The target is an OmpR/PhoB-type domain-containing protein from Sulfobacillus: MIRGLQLRERIIVDPQQQGIWRAHHFVPLPIRTYRILACCLDHPHQILPDSLLLRVGWPEDIRTPADLFPQIHRIRQAIESDPRHPRLLVTRREAGYLLQVTPVVVEFDPLPPSAWSS

The starting design is a 79-residue minibinder: GFSAEQLAKWGFSKPKGLGEEEMQSLALFALTSLARRAKRRGDRAAFDALIRELERLAASADPDMRESIERQIRRLREQ

The binder lays helix 2 across a patch formed by the target's Ile2, Ile12, Trp21 and Phe108, with Arg10 at the rim. Helix 4 meets the target's His24, while helices 1 and 3 reach its Trp116. Every structure and effect on binding here is a computed estimate, not a measurement. Each mutant is built on the best design so far, the incumbent, and compared with it.

The A30T/A46S mutant is predicted to bind worse. Binder Ala30 sits against target Phe108, and Ala46 against target Pro113. Both changes put a hydroxyl into a small nonpolar contact, which may be costly, but no reliable pose emerges to show which matters.

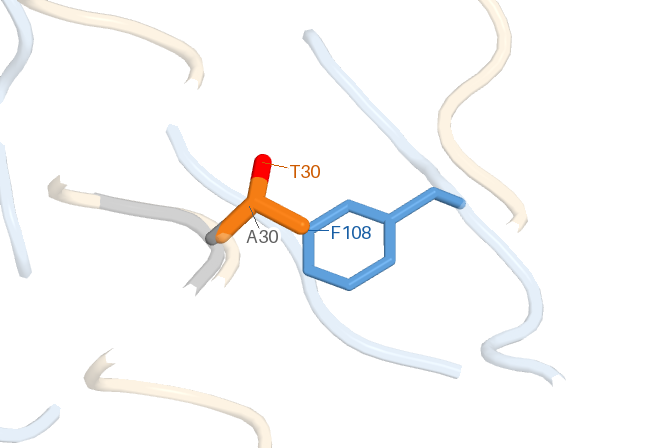
A30T beside target Phe108, with the old side chain gray, the new one orange and the target's residues blue. These views use one predicted model apiece and draw its polar contacts as dashes; a bond that most other predictions lack is treated as absent in the text.

Introduced into helix 4, Q72E and R75W give a much lower predicted affinity. Binder Gln72 rests on target Trp21, while Arg75 hydrogen-bonds to target Gln17 and touches Phe26. The mutant cannot be placed with confidence; a charge beside the indole and the loss of arginine's donors are both plausible causes.

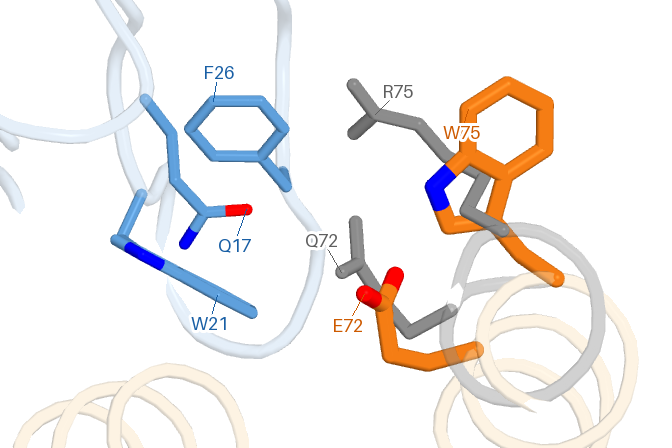
Q72E and R75W with target Gln17, Trp21 and Phe26.

The S25I mutant is, by prediction, about as good a binder as the incumbent. In helix 2, Ser25 hydrogen-bonds to the backbone of target Arg10 and Ala23. Isoleucine instead leans on both and on Ile12, apparently an even trade of polar for nonpolar contact. Serine stays.

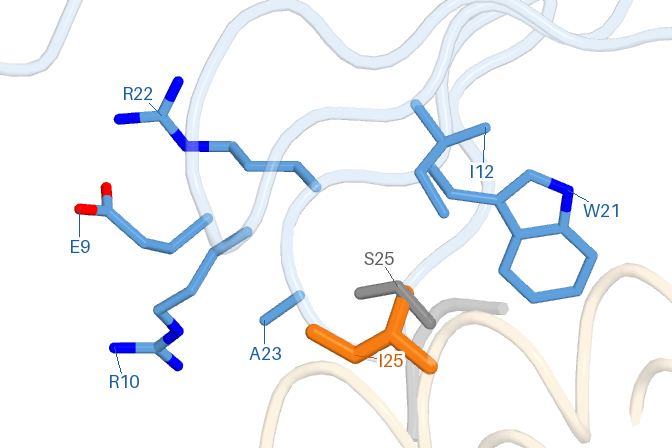
S25I with target Arg10, Ile12 and Ala23.

Next comes S33L, which hurts modelled binding badly. Binder Ser33 lies against target Ile2, and with leucine there is no dependable pose. I suspect this part of helix 2 sits too close to the target for a bulky side chain.

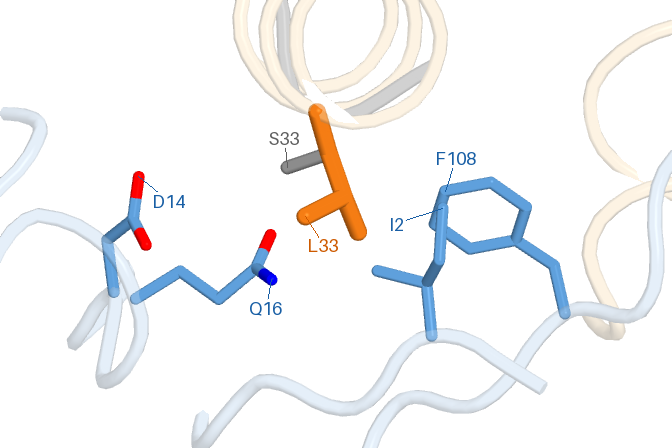
S33L laid onto the earlier design's pose, with target Ile2, Asp14, Gln16 and Phe108.

Once L34F is made, the binder is expected to grip more tightly. Phenylalanine keeps leucine's target partners, Ile2, Phe108 and Pro110, and its broad ring probably covers that hydrophobic surface more fully. Further along helix 2, Gln24 gains a hydrogen bond to target His24. This becomes the incumbent.

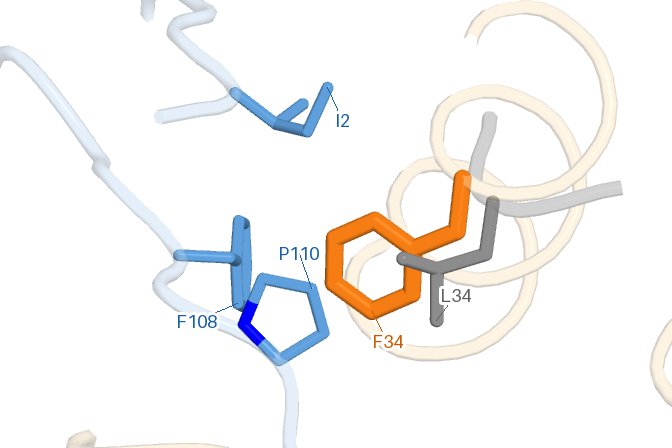
L34F with target Ile2, Phe108 and Pro110.

With S25D and L50Y, the prediction is better binding. Binder Asp25 forms a salt bridge with target Arg10, which Ser25 only touched. In helix 3, Tyr50 keeps leucine's contact with target Trp116 and extends to Pro113. The binder's Gln24 loses its bond to target His24, while its Ser68 gains one. Charge pairing and wider coverage could each help, and both changes are carried forward.

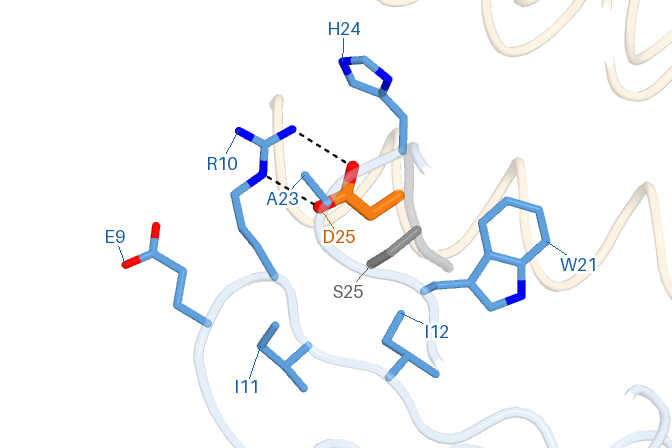
S25D with target Glu9, Arg10 and Ala23.

Together, W10Y, F12S, T32V and I69V improve the computed affinity. Binder Trp10 was by now only grazing target Phe108 and Pro110; tyrosine settles on Leu111 and Pro112. Binder Ser12 gives up phenylalanine's contact with target Phe108 but hydrogen-bonds to Glu107, including backbone to backbone. Its neighbour Ser13 gains a bond to the backbone of target Val105, so the loop seems to dock along that strand's edge. Binder Val32 meets target Trp21 more fully than threonine did, while position 69 has no steady target contact either way. The credit cannot be divided, and all four join the incumbent.

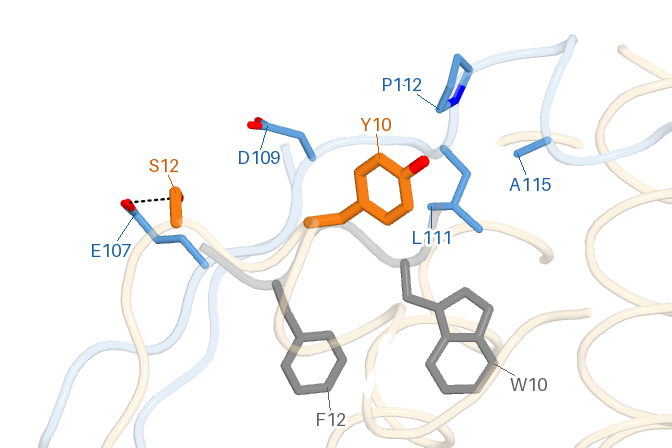
W10Y and F12S, the old binder laid onto the new pose, with target Glu107, Leu111 and Pro112.

The L7A/S13N mutant should bind about as well as the incumbent, according to the prediction. In helix 1, alanine loses most of Leu7's contact with target Phe108, but in the loop Asn13 preserves serine's bonds to target Val105 and Glu107. That continuity may be what counts. Neither change is kept.

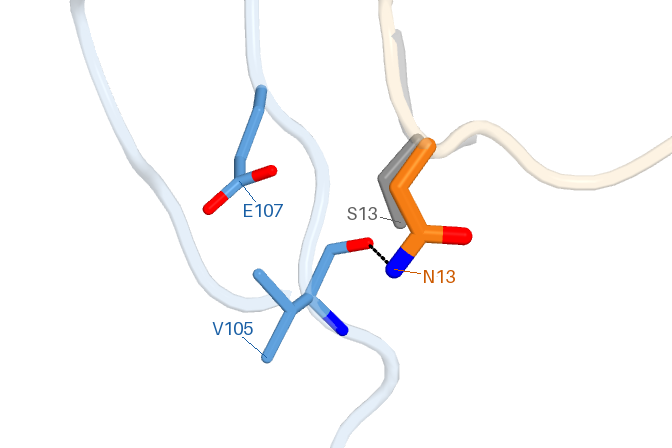
S13N with target Val105 and Glu107.

The combination of L26K, F29Y, R37Y and D64G hurts predicted binding severely, leaving no trustworthy pose. Binder Leu26 lies on target Ile12, Val106 and Phe108, and Phe29 nestles among target Ile2, Gly4, Ile12, Trp21 and Phe108. Burying a charge or a hydroxyl there is likely expensive. Tyr37 also replaces an arginine bonded to the backbone of target Met1, and Gly64, though peripheral, could loosen helix 4.

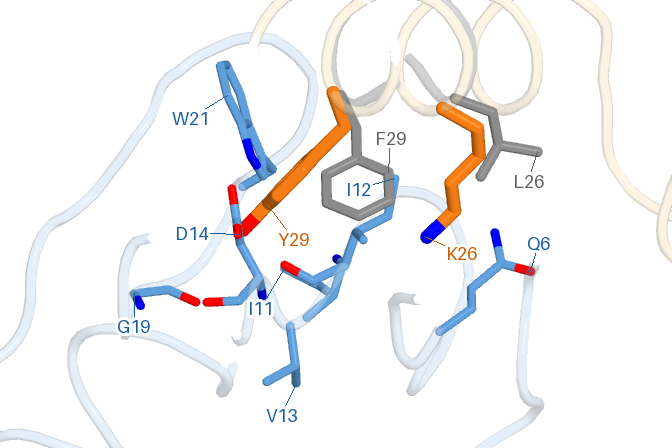
F29Y and L26K laid onto the earlier design's pose, with target Gln6, Ile12, Asp14 and Trp21.

With S13L and A49Q, the modelled grip is about as tight as the incumbent's. Binder Leu13 loses serine's bonds and merely brushes the target strand, while Gln49 rests on target Trp116 as alanine did. The contacts do not explain why the lost bonds cost so little. The incumbent stands.

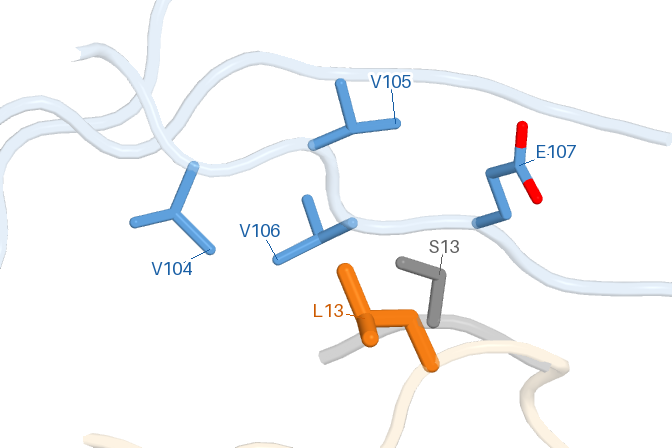
S13L with target Val104, Val105, Val106 and Glu107.

The K14V mutant is also predicted to bind about the same. The loop's Lys14 hardly reaches target Val105 and Val106; valine finds Phe108, but this added nonpolar contact brings no clear benefit and is not retained.

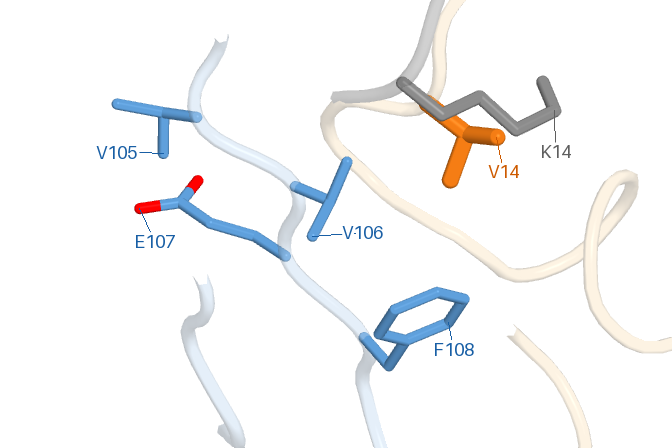
K14V with target Val105, Val106, Glu107 and Phe108.

Introduced alone, S13L compromises the predicted affinity. Leucine moves onto target Phe108 and gives up the bonds to Val105 and Glu107. Binder Ser12 loses its backbone pairing with target Glu107 too, and Pro15 leaves target Val104. The earlier leucine mutant, with A49Q, retained that pairing, so the cost may come from the loop peeling away more extensively.

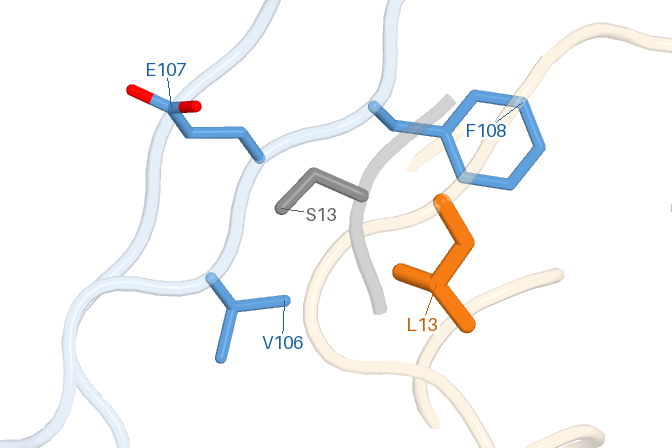
S13L, the old binder laid onto the new pose, with target Val106, Glu107 and Phe108.

The L7R/L28H/R37K/E53D mutant is computed to be a far worse binder. Binder Arg7 loses leucine's contact with target Phe108, His28 puts a more polar group against target Trp21 and His24, and Lys37 lacks arginine's bond to target Met1. Binder Asp53 only skims target Ser114, where glutamate had no steady partner. The loop again loses bonds to the target strand, so several losses may be adding up.

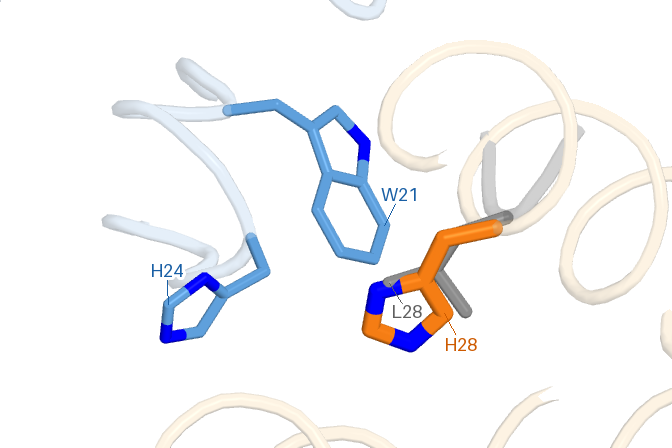
L28H with target Trp21 and His24.

Pairing K9R with S13L hurts modelled binding. In helix 1, Arg9 reaches target Trp116, where lysine had no steady contact. But Leu13 again turns to target Phe108, and the loop's backbone bonds to Val105 and Glu107 disappear, much as with S13L alone.

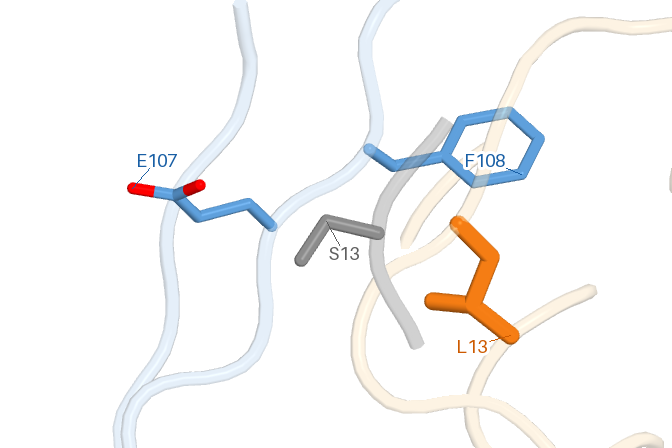
S13L, the old binder laid onto the new pose, with target Glu107 and Phe108.

Once L26F, R37E, E53R and D64M are made, the expected grip is looser. Binder Phe26 keeps leucine's partners and adds target Gln6, and Arg53 reaches target Leu111 and the backbone of Ala115. Binder Glu37, however, loses arginine's hold on target Met1 and Ile2, while Met64 remains as marginal as aspartate. The pose shifts and the loop sheds backbone bonds, which presumably outweighs the gains.

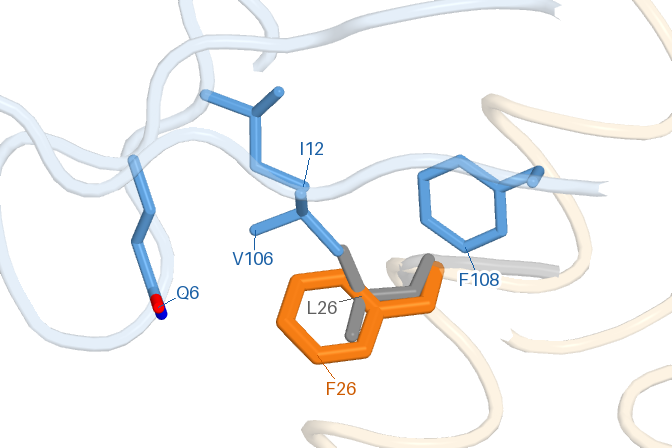
L26F with target Gln6, Ile12, Val106 and Phe108.

For E21R, F29V, A30V and M65I, predicted binding is far worse, with no credible pose. Binder Glu21 forms a salt bridge with target Arg10, which an arginine would tend to repel. Binder Val29 probably underfills the central pocket, Val30 may crowd target Phe108, and Ile65 replaces a flexible methionine resting on target His24. None can be singled out.

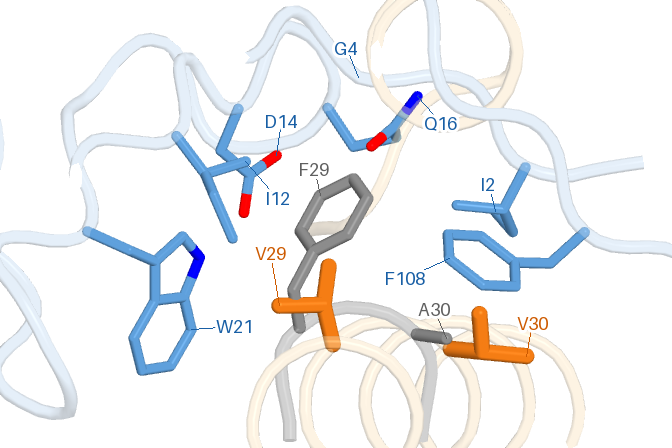
F29V and A30V laid onto the earlier design's pose, with target Ile2, Ile12, Trp21 and Phe108.

With G1S, the computed affinity is essentially conserved. Neither glycine nor serine at the binder's N terminus contacts the target steadily, and the change is not adopted.

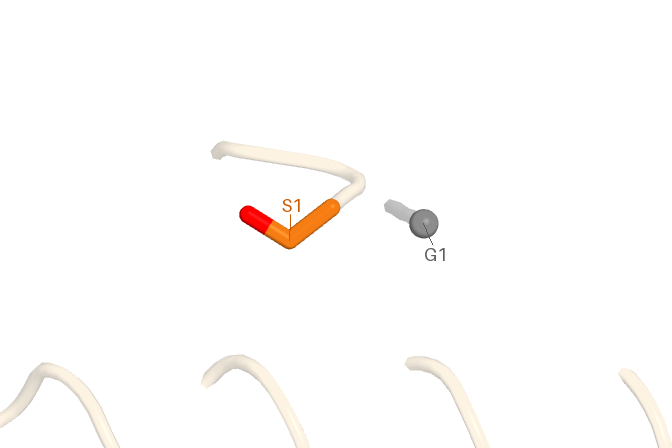
G1S, with no target residue close enough to be drawn.

The best design therefore carries W10Y, F12S, S25D, T32V, L34F, L50Y and I69V. It is predicted to bind far better than the start, with a confidently modelled interface.

Its sequence is: GFSAEQLAKYGSSKPKGLGEEEMQDLALFALVSFARRAKRRGDRAAFDAYIRELERLAASADPDMRESVERQIRRLREQ

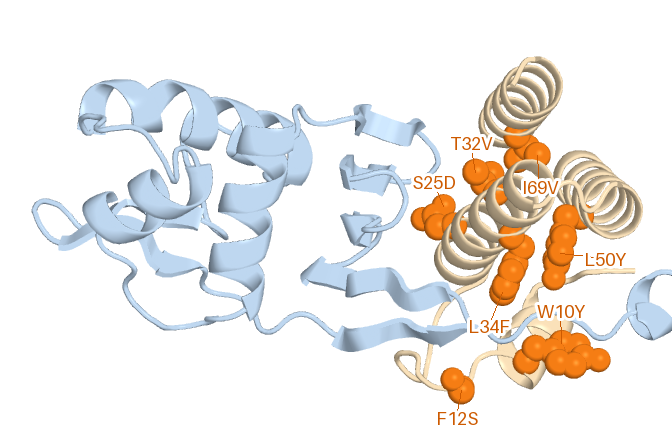
The final complex, target pale blue and binder pale orange, with side chains that differ from the start as orange spheres.

What the predictions favor against this target is a hydrophobic helix 2 face, with binder Leu26, Leu28, Phe29, Val32 and Phe34 covering target Ile2, Ile12, Trp21 and Phe108, and small residues at binder positions 30 and 33. Around it they favor acidic side chains at 21 and 25 facing target Arg10, arginines at 37 and 75 bonding to target Met1 and Gln17, and tyrosines at 10 and 50 near target Leu111. Small polar residues at binder positions 12 and 13 appear to suit backbone pairing with target Val105 and Glu107. They argue against bulk at 33, polar groups in the hydrophobic centre, and trading the loop's hydrogen bonds for nonpolar contact. Only Phe34's advantage and the costs of Leu33 and Leu13 rest on single changes, the last of these absent alongside A49Q; the other preferences are inferred from contacts and combined mutants.